Walking a three-helix minibinder across the surface of an HU family protein

The target is an HU family DNA-binding protein from the bacterium Candidatus Finniella inopinata, and the sequence used here may be only one domain of it. HU proteins are small bacterial proteins that bind DNA and help organize the chromosome. The binder is a minibinder of 75 residues, built from three helices with a loop between the second and third. Every structure and every binding outcome below is a computed estimate, and none has been tested in the laboratory.

Target sequence: MHIPDGSQIMIRSQDHLVSHLSTQFGLSEDQAAKTIQGMLDWIMNALKEGDEVRLLGFGSFWSQPLDAKEQVDTQTGRTLMLQARNNPMFKGSKEFRQMLNEKTQEIAKPM
Starting binder sequence: SEKTEEERREEMFREFLIMALDLFLTLKELEEARKNGDLDPKMEKEVEDLLRAFRRMYREYKEEGFFPDDDDDDQ

This is the structural model for those sequences.
């Protein structure tokens, strides 16, 4: 699956986030980039170990076990068993979700 | 070697987190600029662009199961 716009925005978002951290905290761009990747690695590793991560003001992360389930292959009609798996989950904080809702309503308001 | 499904999903989740963090911090900057009377039209445009991209990514990633149901706040 391709997400062309999302991939382009993701690249720009990392550059933008690097610039923000560099400017606000006096980090070099290399230090900021390493900090972002280190934080992401730390979160993903915590989820792999079954830990919950809470970043106050931003959101919460956890792993949700998903049971094995049947799925019908539409090409063959055969039933397949998807293996049980751990799924990473995210929920934005109330503050984050409120900021998103307010900005979304500003953009969607009729003139 | 070929990417496993697990590796693909991890990459998707990391991409979402970068976008969400960037949007979150940019929204907080916008809020602070409004309080200080230093609002910059370029910043507003950046927030609008990020929000549109975030909404597209959120909808697609919701289908992948990365987010709880909307009713969690009522539990």
């Amino acid at each position: 699956m391709h997400i062309p716009d999302g991939s382009q925005i993701m690249i720009r978002s990392q550059d933008h986030l690097v610039s923000h951290l560099s400017t606000q905290f006096g980090l070099s761009e290399d230090q900021a980039a390493k900090t972002i990747q280190g934080m992401l690695d730390w979160i993903m590793n915590a989820l792999k170990e079954g830990d919950e991560v809470r970043l106050l003001g931003f959101g919460s992360f956890w792993s949700q076990p998903l049971d094995a389930k049947e799925q019908v292959d539409t090409q063959t009609g055969r039933t397949l068993m998807l293996q049980a798996r751990n799924n990473p989950m995210f929920k934005g904080s109330k503050e984050f979700r409120q900021m998103l809702n307010e900005k979304t309503q500003e953009i969607a308001k009729p003139m | 070697s070929e990417k496993t499904e697990e590796e693909r999903r991890e990459e998707m989740f990391r991409e979402f987190l970068i976008m969400a963090l960037d949007l979150f911090l940019t929204l907080k900057e916008l809020e602070e600029a409004r309080k200080n009377g230093d609002l910059d039209p370029k910043m507003e445009k950046e927030v609008e662009d990020l929000l549109r991209a975030f909404r597209r990514m959120y909808r697609e990633y919701k289908e992948e199961g990365f987010f709880p149901d909307d009713d969690d706040d009522d539990q």

The site on the target is largely greasy, with charges around it. One part is a helical surface carrying Met10, Ser13, His16, Leu17 and His20. Next to it lies a second helix with Leu40, Asp41, Ile43, Met44 and Lys48. A strand region supplies Phe58, Phe61 and Trp62, along with the stretch from Asn87 to Lys91, and a helix near the end of the chain adds Glu95, Phe96, Met99, Leu100, Lys103 and Glu106. The starting binder lays its helix 1 across most of this, with Phe13, Leu17, Leu21 and Phe24 facing the nonpolar patches. Its helix 2 sits near target residues Leu100 to Ile107, and its loop, Gly65 to Pro68, runs beside the target strand at Asn87 to Lys91. This design is the first current lead.

Carrying Phe54Met + Phe66Trp, the binder is predicted to bind worse than the current lead, which therefore stays. Phe54, on helix 2, rests against target Leu100; Met54 has only a faint contact, with target Phe96. In the loop, Trp66 keeps both the contact with target Pro88 and the backbone hydrogen bond with target Phe90, but binder Phe13 loses its contact with target Met89. Losing an aromatic face at 54 may contribute, though the pair cannot be separated here.

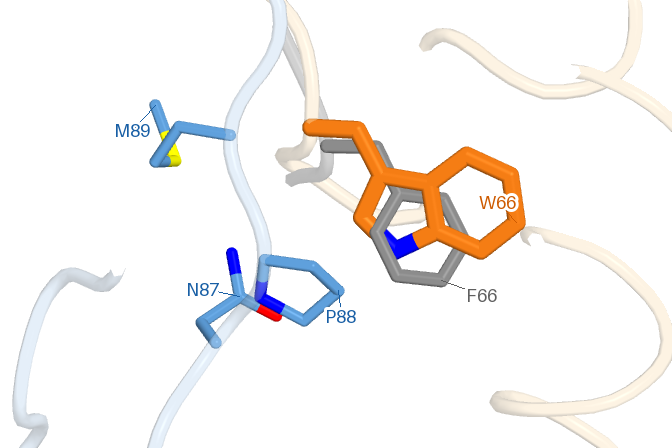
Close-up of Phe66Trp near target Asn87, Pro88 and Met89, with the old side chain gray, the new one orange and the target's residues blue. Only one of the repeated predictions is pictured each time, with dashes for its possible hydrogen bonds; the description keeps to bonds found in a majority of the models.

On the matter of Glu15Trp, predicted binding is unaffected, and the lead does not change. Residue 15 is on helix 1, where the glutamate lies against target Met10. The tryptophan keeps that contact and adds target Gln14, while neighboring Ile18 gives up its own contact with Met10. The gain and the loss plausibly offset each other.

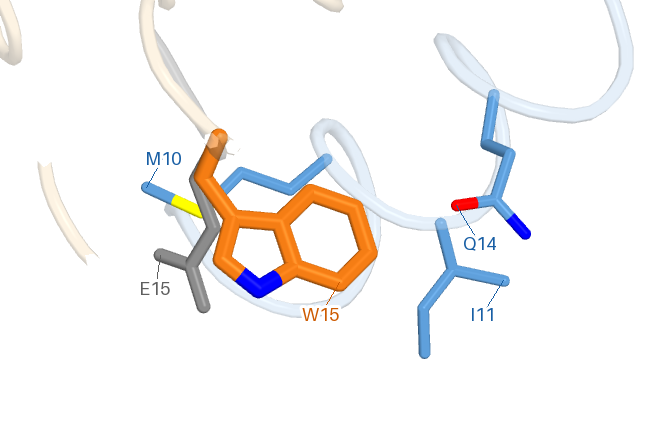
Close-up of Glu15Trp near target Met10, Ile11 and Gln14.

Predicted binding to the target after Leu17Lys + Glu60Asp: strongly reduced, and the mutant is set aside. Leu17 sits mid-helix 1 against target Leu40 and Phe61, both nonpolar. With lysine there, the model no longer places the binder reliably, so no new contacts can be read for either residue. Glu60, on helix 2, has no lasting contact with the target to begin with. A likely reason is that a positive charge is costly to bury among greasy side chains.

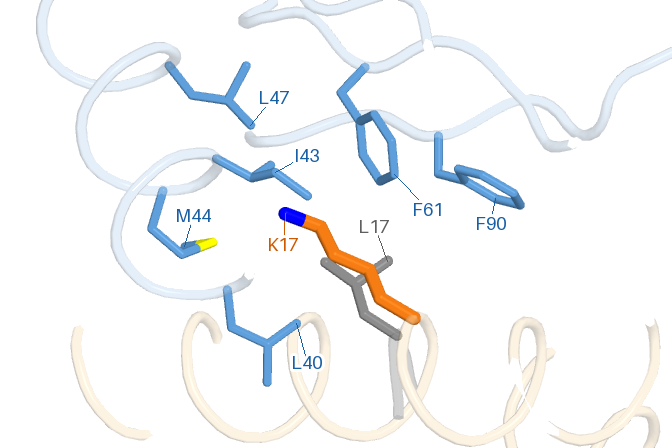
Close-up of Leu17Lys, laid onto the earlier design's pose, near target Leu40, Ile43, Met44, Leu47, Phe61 and Phe90.

Carrying Leu17Met, the binder is predicted to bind better than the current lead, and it becomes the new one. Met17 keeps the contacts with target Leu40 and Phe61 and reaches Ile43 and Met44 as well. Methionine is nonpolar like leucine but longer and more flexible, which probably lets it cover more of this greasy pocket. From here on, every mutant carries Met17.

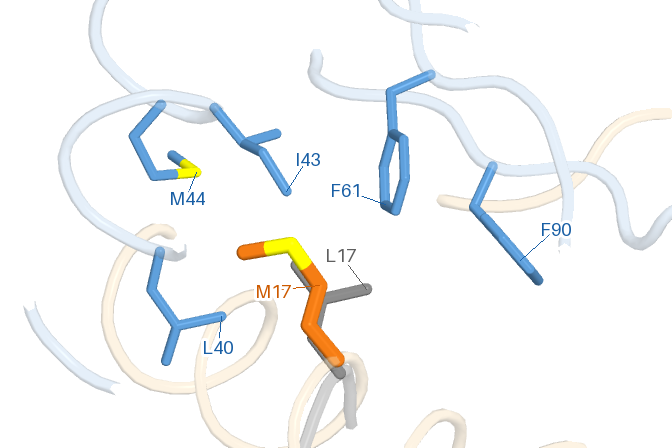
Close-up of Leu17Met near target Leu40, Ile43, Met44, Phe61 and Phe90.

On the matter of Phe24Trp, predicted binding holds level, so the lead stays as it is. Phe24 is on helix 1, among target Gly57, Phe58, Phe96 and Met99. Tryptophan keeps the first three, loses Met99, and gains a hydrogen bond from its side chain to the backbone of Gly57. One large aromatic ring system replaces another, and the new hydrogen bond may simply pay for the lost contact.

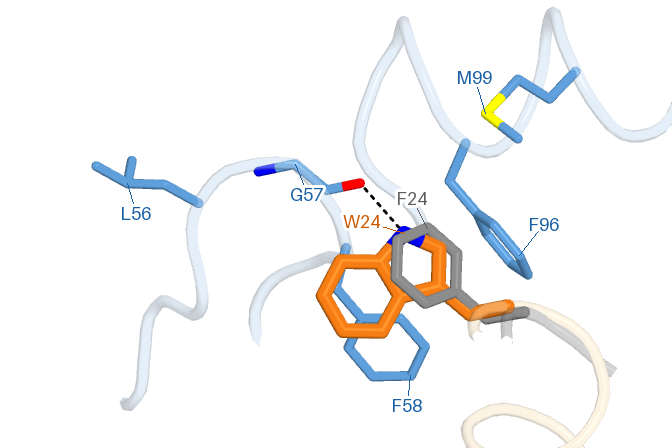
Close-up of Phe24Trp near target Leu56, Gly57, Phe58, Phe96 and Met99.

Predicted binding to the target after Glu48Asp + Phe66Leu: reduced, and the lead is kept. Glu48, on helix 2, touches target Ile107, and the shorter aspartate does not. In the loop, Leu66 still meets target Pro88, but the backbone hydrogen bond with target Phe90 disappears. Losing that bond could well matter, yet the two replacements arrive together and neither can be blamed alone.

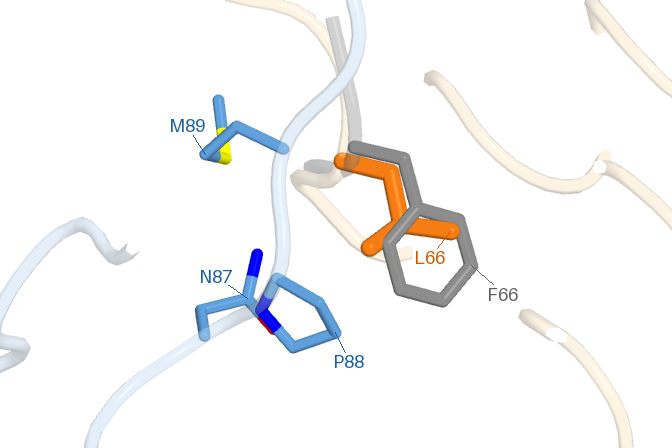
Close-up of Phe66Leu near target Asn87, Pro88 and Met89.

Carrying Phe67Val, the binder is predicted to bind less well than the current lead, which remains in place. Phe67, in the loop, lies against target Phe90. Valine leaves only a weak brush with Phe90 and Met89, and on helix 1 Leu27 and Lys28 also lose contacts, with target Leu100 and Met99. The small side chain probably cannot fill the space the aromatic ring occupied.

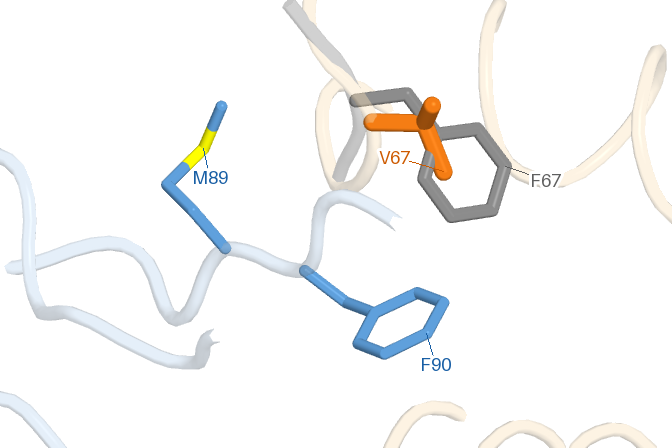
Close-up of Phe67Val near target Met89 and Phe90.

On the matter of Glu15Gln, predicted binding does not move, and the lead is unchanged. Glutamine is nearly the same size as glutamate but has no charge, and it keeps the contact with target Met10. Since the charge can go without visible cost, it is probably not doing much for binding at this helix 1 position.

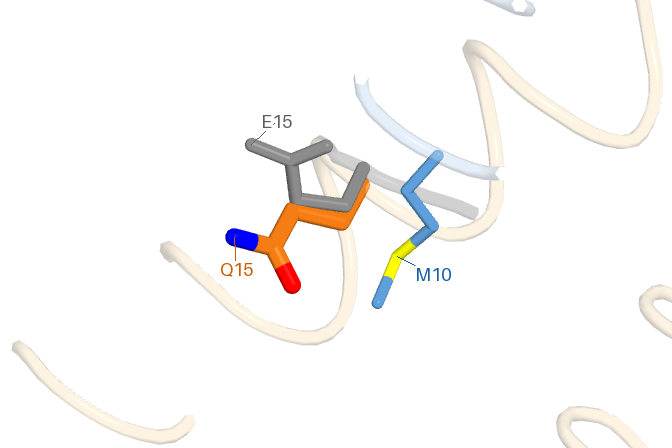
Close-up of Glu15Gln near target Met10.

Predicted binding to the target after Leu51Ala: about unchanged, and the lead stays. Leu51, on helix 2, lies along target Lys103. The much smaller alanine has only slight contact with target Leu100 and Thr104, while binder Leu27 picks up target Phe96. That new contact may cover for the lost one.

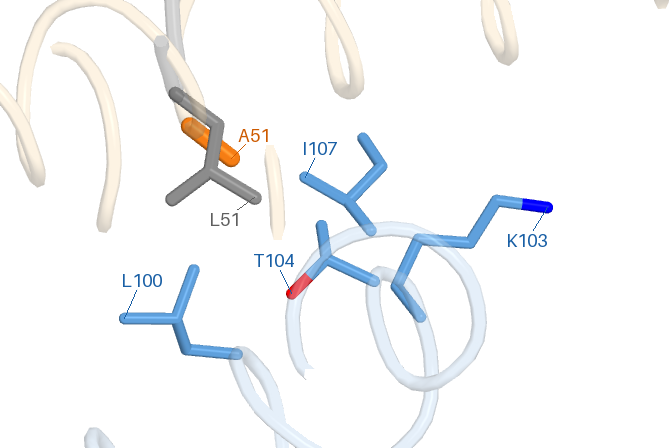
Close-up of Leu51Ala near target Leu100, Lys103, Thr104 and Ile107.

Carrying Asp22Arg + Phe66Leu, the binder is predicted to bind far worse than the current lead, so neither replacement is kept. On helix 1, Asp22 hydrogen-bonds to target His16 and also touches Leu17. Arg22 still bonds to His16 and gains Ser13 but loses Leu17. In the loop, Leu66 loses the backbone bond with target Phe90, Phe67 comes away from Phe90, and Pro68 loses target Trp62 and Lys91. The loosened loop is the likelier visible cause, but the share owed to Arg22 is unknown.

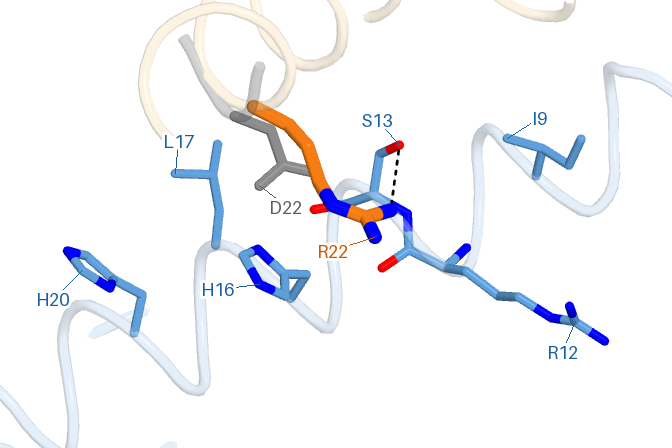
Close-up of Asp22Arg near target Ile9, Arg12, Ser13, His16, Leu17 and His20.

On the matter of Glu64Met + Pro68Ala, predicted binding suffers, and the lead holds. Glu64, at the end of helix 2, has only a light contact with target Asn87, and methionine loses it. Pro68, in the loop, sits against target Trp62 and Lys91; Ala68 has only faint contacts, with Gln64, Asn87 and Met89 of the target. The smaller side chain at 68 offers less surface to Trp62, a plausible cost, though the pair leaves its share open.

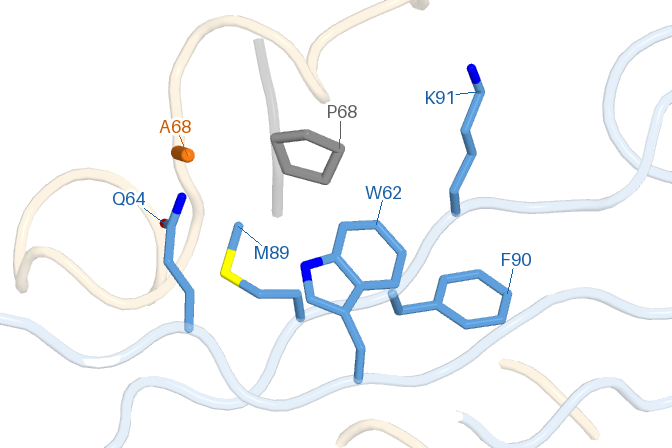
Close-up of Pro68Ala near target Trp62, Gln64, Met89, Phe90 and Lys91.

Predicted binding to the target after Glu60Asp: essentially unchanged, with no change of lead. Neither glutamate nor aspartate at this helix 2 position makes a lasting contact with the target, and both carry the same charge. This bears on the earlier pair with Leu17Lys: as Glu60Asp alone costs nothing noticeable, the lysine is the probable culprit there.

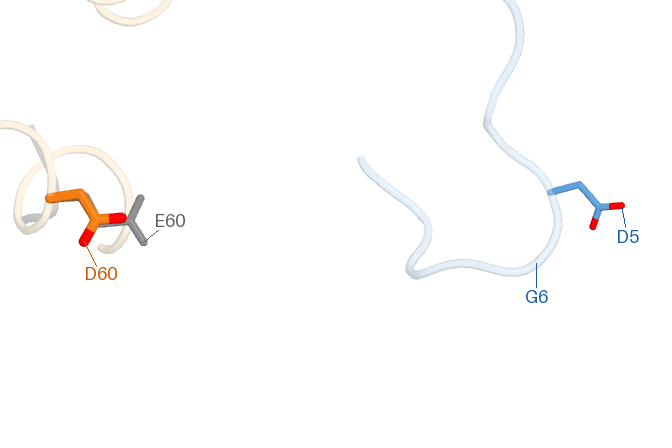
Close-up of Glu60Asp near target Asp5 and Gly6.

Carrying Glu15Ser, the binder is predicted to bind about as well as the current lead, which stays. Serine is too short to keep the contact with target Met10. Elsewhere on helix 1, Asp22 gains a hydrogen bond to target Ser13, which may compensate. Tryptophan, glutamine and serine have now all been tolerated at position 15.

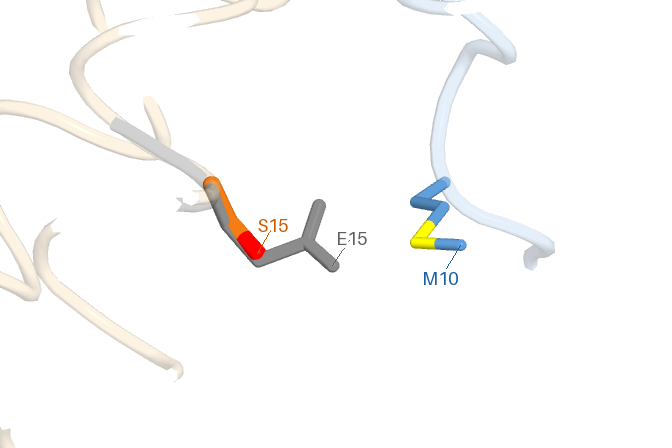
Close-up of Glu15Ser near target Met10.

On the matter of Glu46Arg + Glu64Gln, predicted binding declines, and the lead is retained. Glu46, on helix 2, only grazes target His16, whereas Arg46 lies against it and hydrogen-bonds to it. Gln64 loses the light contact with target Asn87. On contacts alone the arginine looks like a gain, so they do not explain the result.

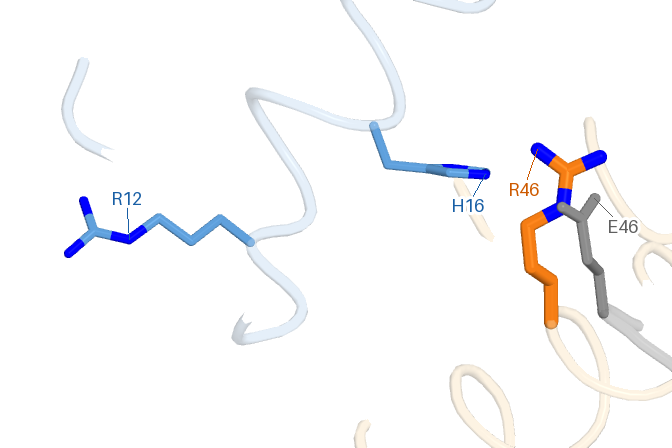
Close-up of Glu46Arg near target Arg12 and His16.

Predicted binding to the target after Phe13Leu: reduced, so the phenylalanine stays in the lead. Phe13, on helix 1, touches target Met44, Phe61, Pro88, Met89 and Phe90. Leucine keeps the first three and loses Met89 and Phe90. It is just as greasy but smaller and not aromatic, so it probably cannot span both sides of this patch.

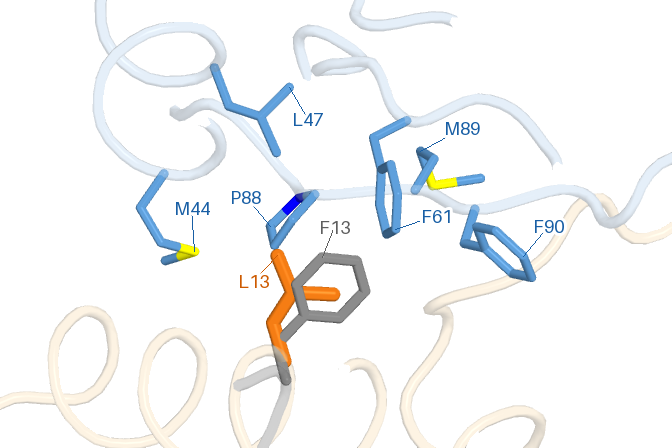
Close-up of Phe13Leu near target Met44, Leu47, Phe61, Pro88, Met89 and Phe90.

Carrying Arg52Leu + Phe54Tyr, the binder is predicted to bind better than the current lead, and takes its place. Both positions are on helix 2. Residue 52 has no lasting contact with the target before or after. At 54, the phenylalanine only lightly meets target Leu100 in the previous lead, and the tyrosine meets it more fully. Tyrosine keeps the aromatic ring, which may help against Leu100, but the pair was not split, so Leu52 may also contribute. Both are carried forward with Met17.

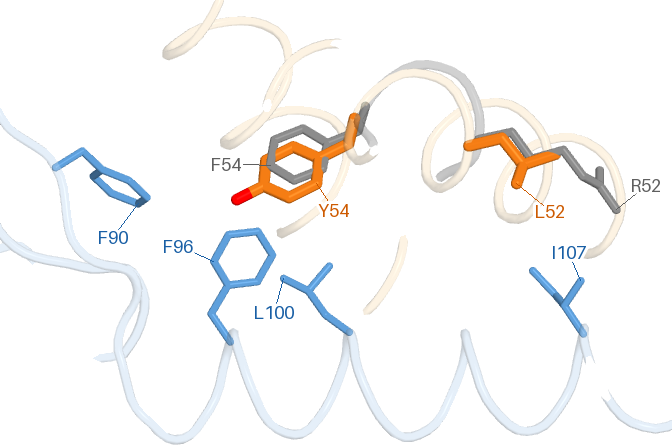
Close-up of Phe54Tyr and Arg52Leu near target Phe90, Phe96, Leu100 and Ile107.

On the matter of Phe24Trp, now tried on the new lead, predicted binding again stays level, and Phe24 is kept. The exchange is the same as before: target Met99 is lost, and a side-chain hydrogen bond to the backbone of target Gly57 is gained. Some helix 1 contacts fade too, including Met19 with target Met10, without a visible penalty.

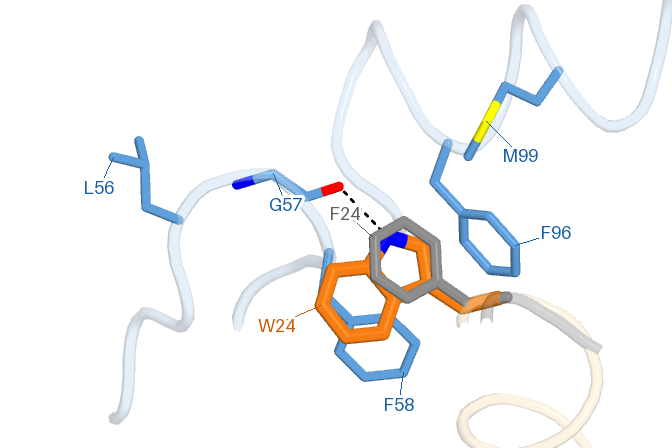
Close-up of Phe24Trp on the newer lead, near target Leu56, Gly57, Phe58, Phe96 and Met99.

Predicted binding to the target after Phe24Trp + Glu31Arg: no clear change, and the lead stands. Trp24 behaves as it does alone. Glu31, on helix 1, touches target Met99 but sits near the like-charged Glu102. Arg31 keeps Met99 and forms a salt bridge with target Glu95, while binder Lys28 loses its own salt bridge with that same glutamate. One positive partner seems to replace the other, with little net gain.

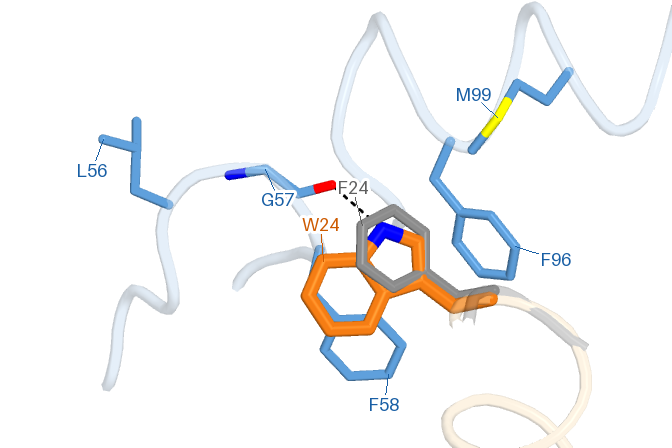
Close-up of Phe24Trp, from the mutant that also carries Glu31Arg, near target Leu56, Gly57, Phe58, Phe96 and Met99.

Carrying Phe66Trp + Gln75Thr, the binder is predicted to bind worse than the current lead, which is left as it was. Trp66 keeps target Pro88 and the backbone hydrogen bond with Phe90 but loses Asn87, and binder Phe13 again loses target Met89. Residue 75, at the chain's end, has no lasting contact either way. The bulkier ring may disturb its neighbors, so tryptophan is the likelier cause, though not an isolated one.

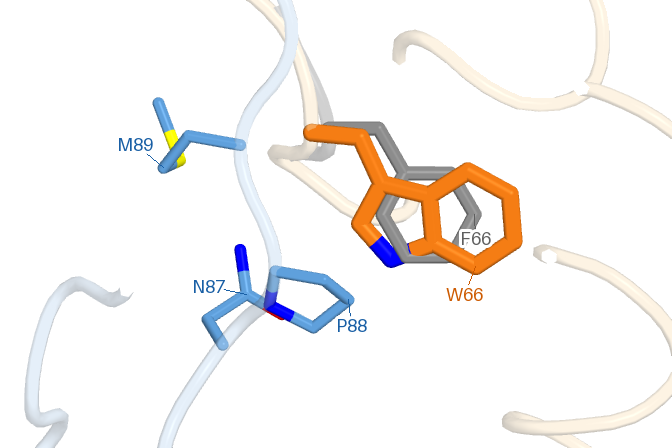
Close-up of Phe66Trp on the newer lead, near target Asn87, Pro88 and Met89.

The best design overall is therefore the lead carrying Leu17Met, Arg52Leu and Phe54Tyr, and it is predicted to bind far better than the starting binder.

Best binder sequence: SEKTEEERREEMFREFMIMALDLFLTLKELEEARKNGDLDPKMEKEVEDLLLAYRRMYREYKEEGFFPDDDDDDQ

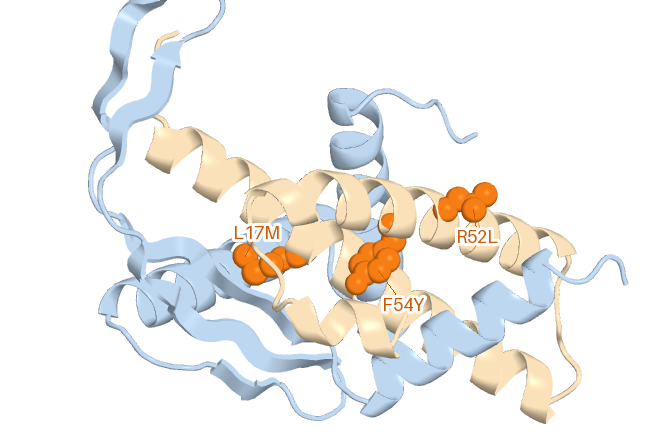
The whole complex, target pale blue and binder pale orange, with the side chains that differ from the start, at Met17, Leu52 and Tyr54, as orange spheres.

What does this target want from a binder? The predictions favor a helix that presents large nonpolar side chains to the greasy surface. At 17, facing target Leu40, Ile43, Met44 and Phe61, a long, flexible, uncharged chain does best: methionine over leucine, with lysine very probably harmful. At 13, phenylalanine is favored over leucine, and at 24 either phenylalanine or tryptophan serves.

The loop beside the target strand favors phenylalanine at 67, where valine falls short. Phenylalanine also looks best at 66, since leucine and tryptophan appear only in weaker mutants, though always with a second replacement. Proline at 68 is worth keeping on the same cautious terms. On helix 2, tyrosine at 54 is favored together with leucine at 52, their separate shares unknown.

Positions 15 and 60 are forgiving, as is 51 at least toward alanine, so they suit changes made for other reasons. The predictions advise against placing charge in the pocket at 17 and shrinking the aromatic residues at 13 and 67. They also urge caution with arginine at 22 or 46, which appears only in losing pairs even though its contacts look sound. The salt bridges from Glu10 to target Lys48 and from Arg14 to target Asp41 persist in the best design, but no mutant tests them, so their worth remains open.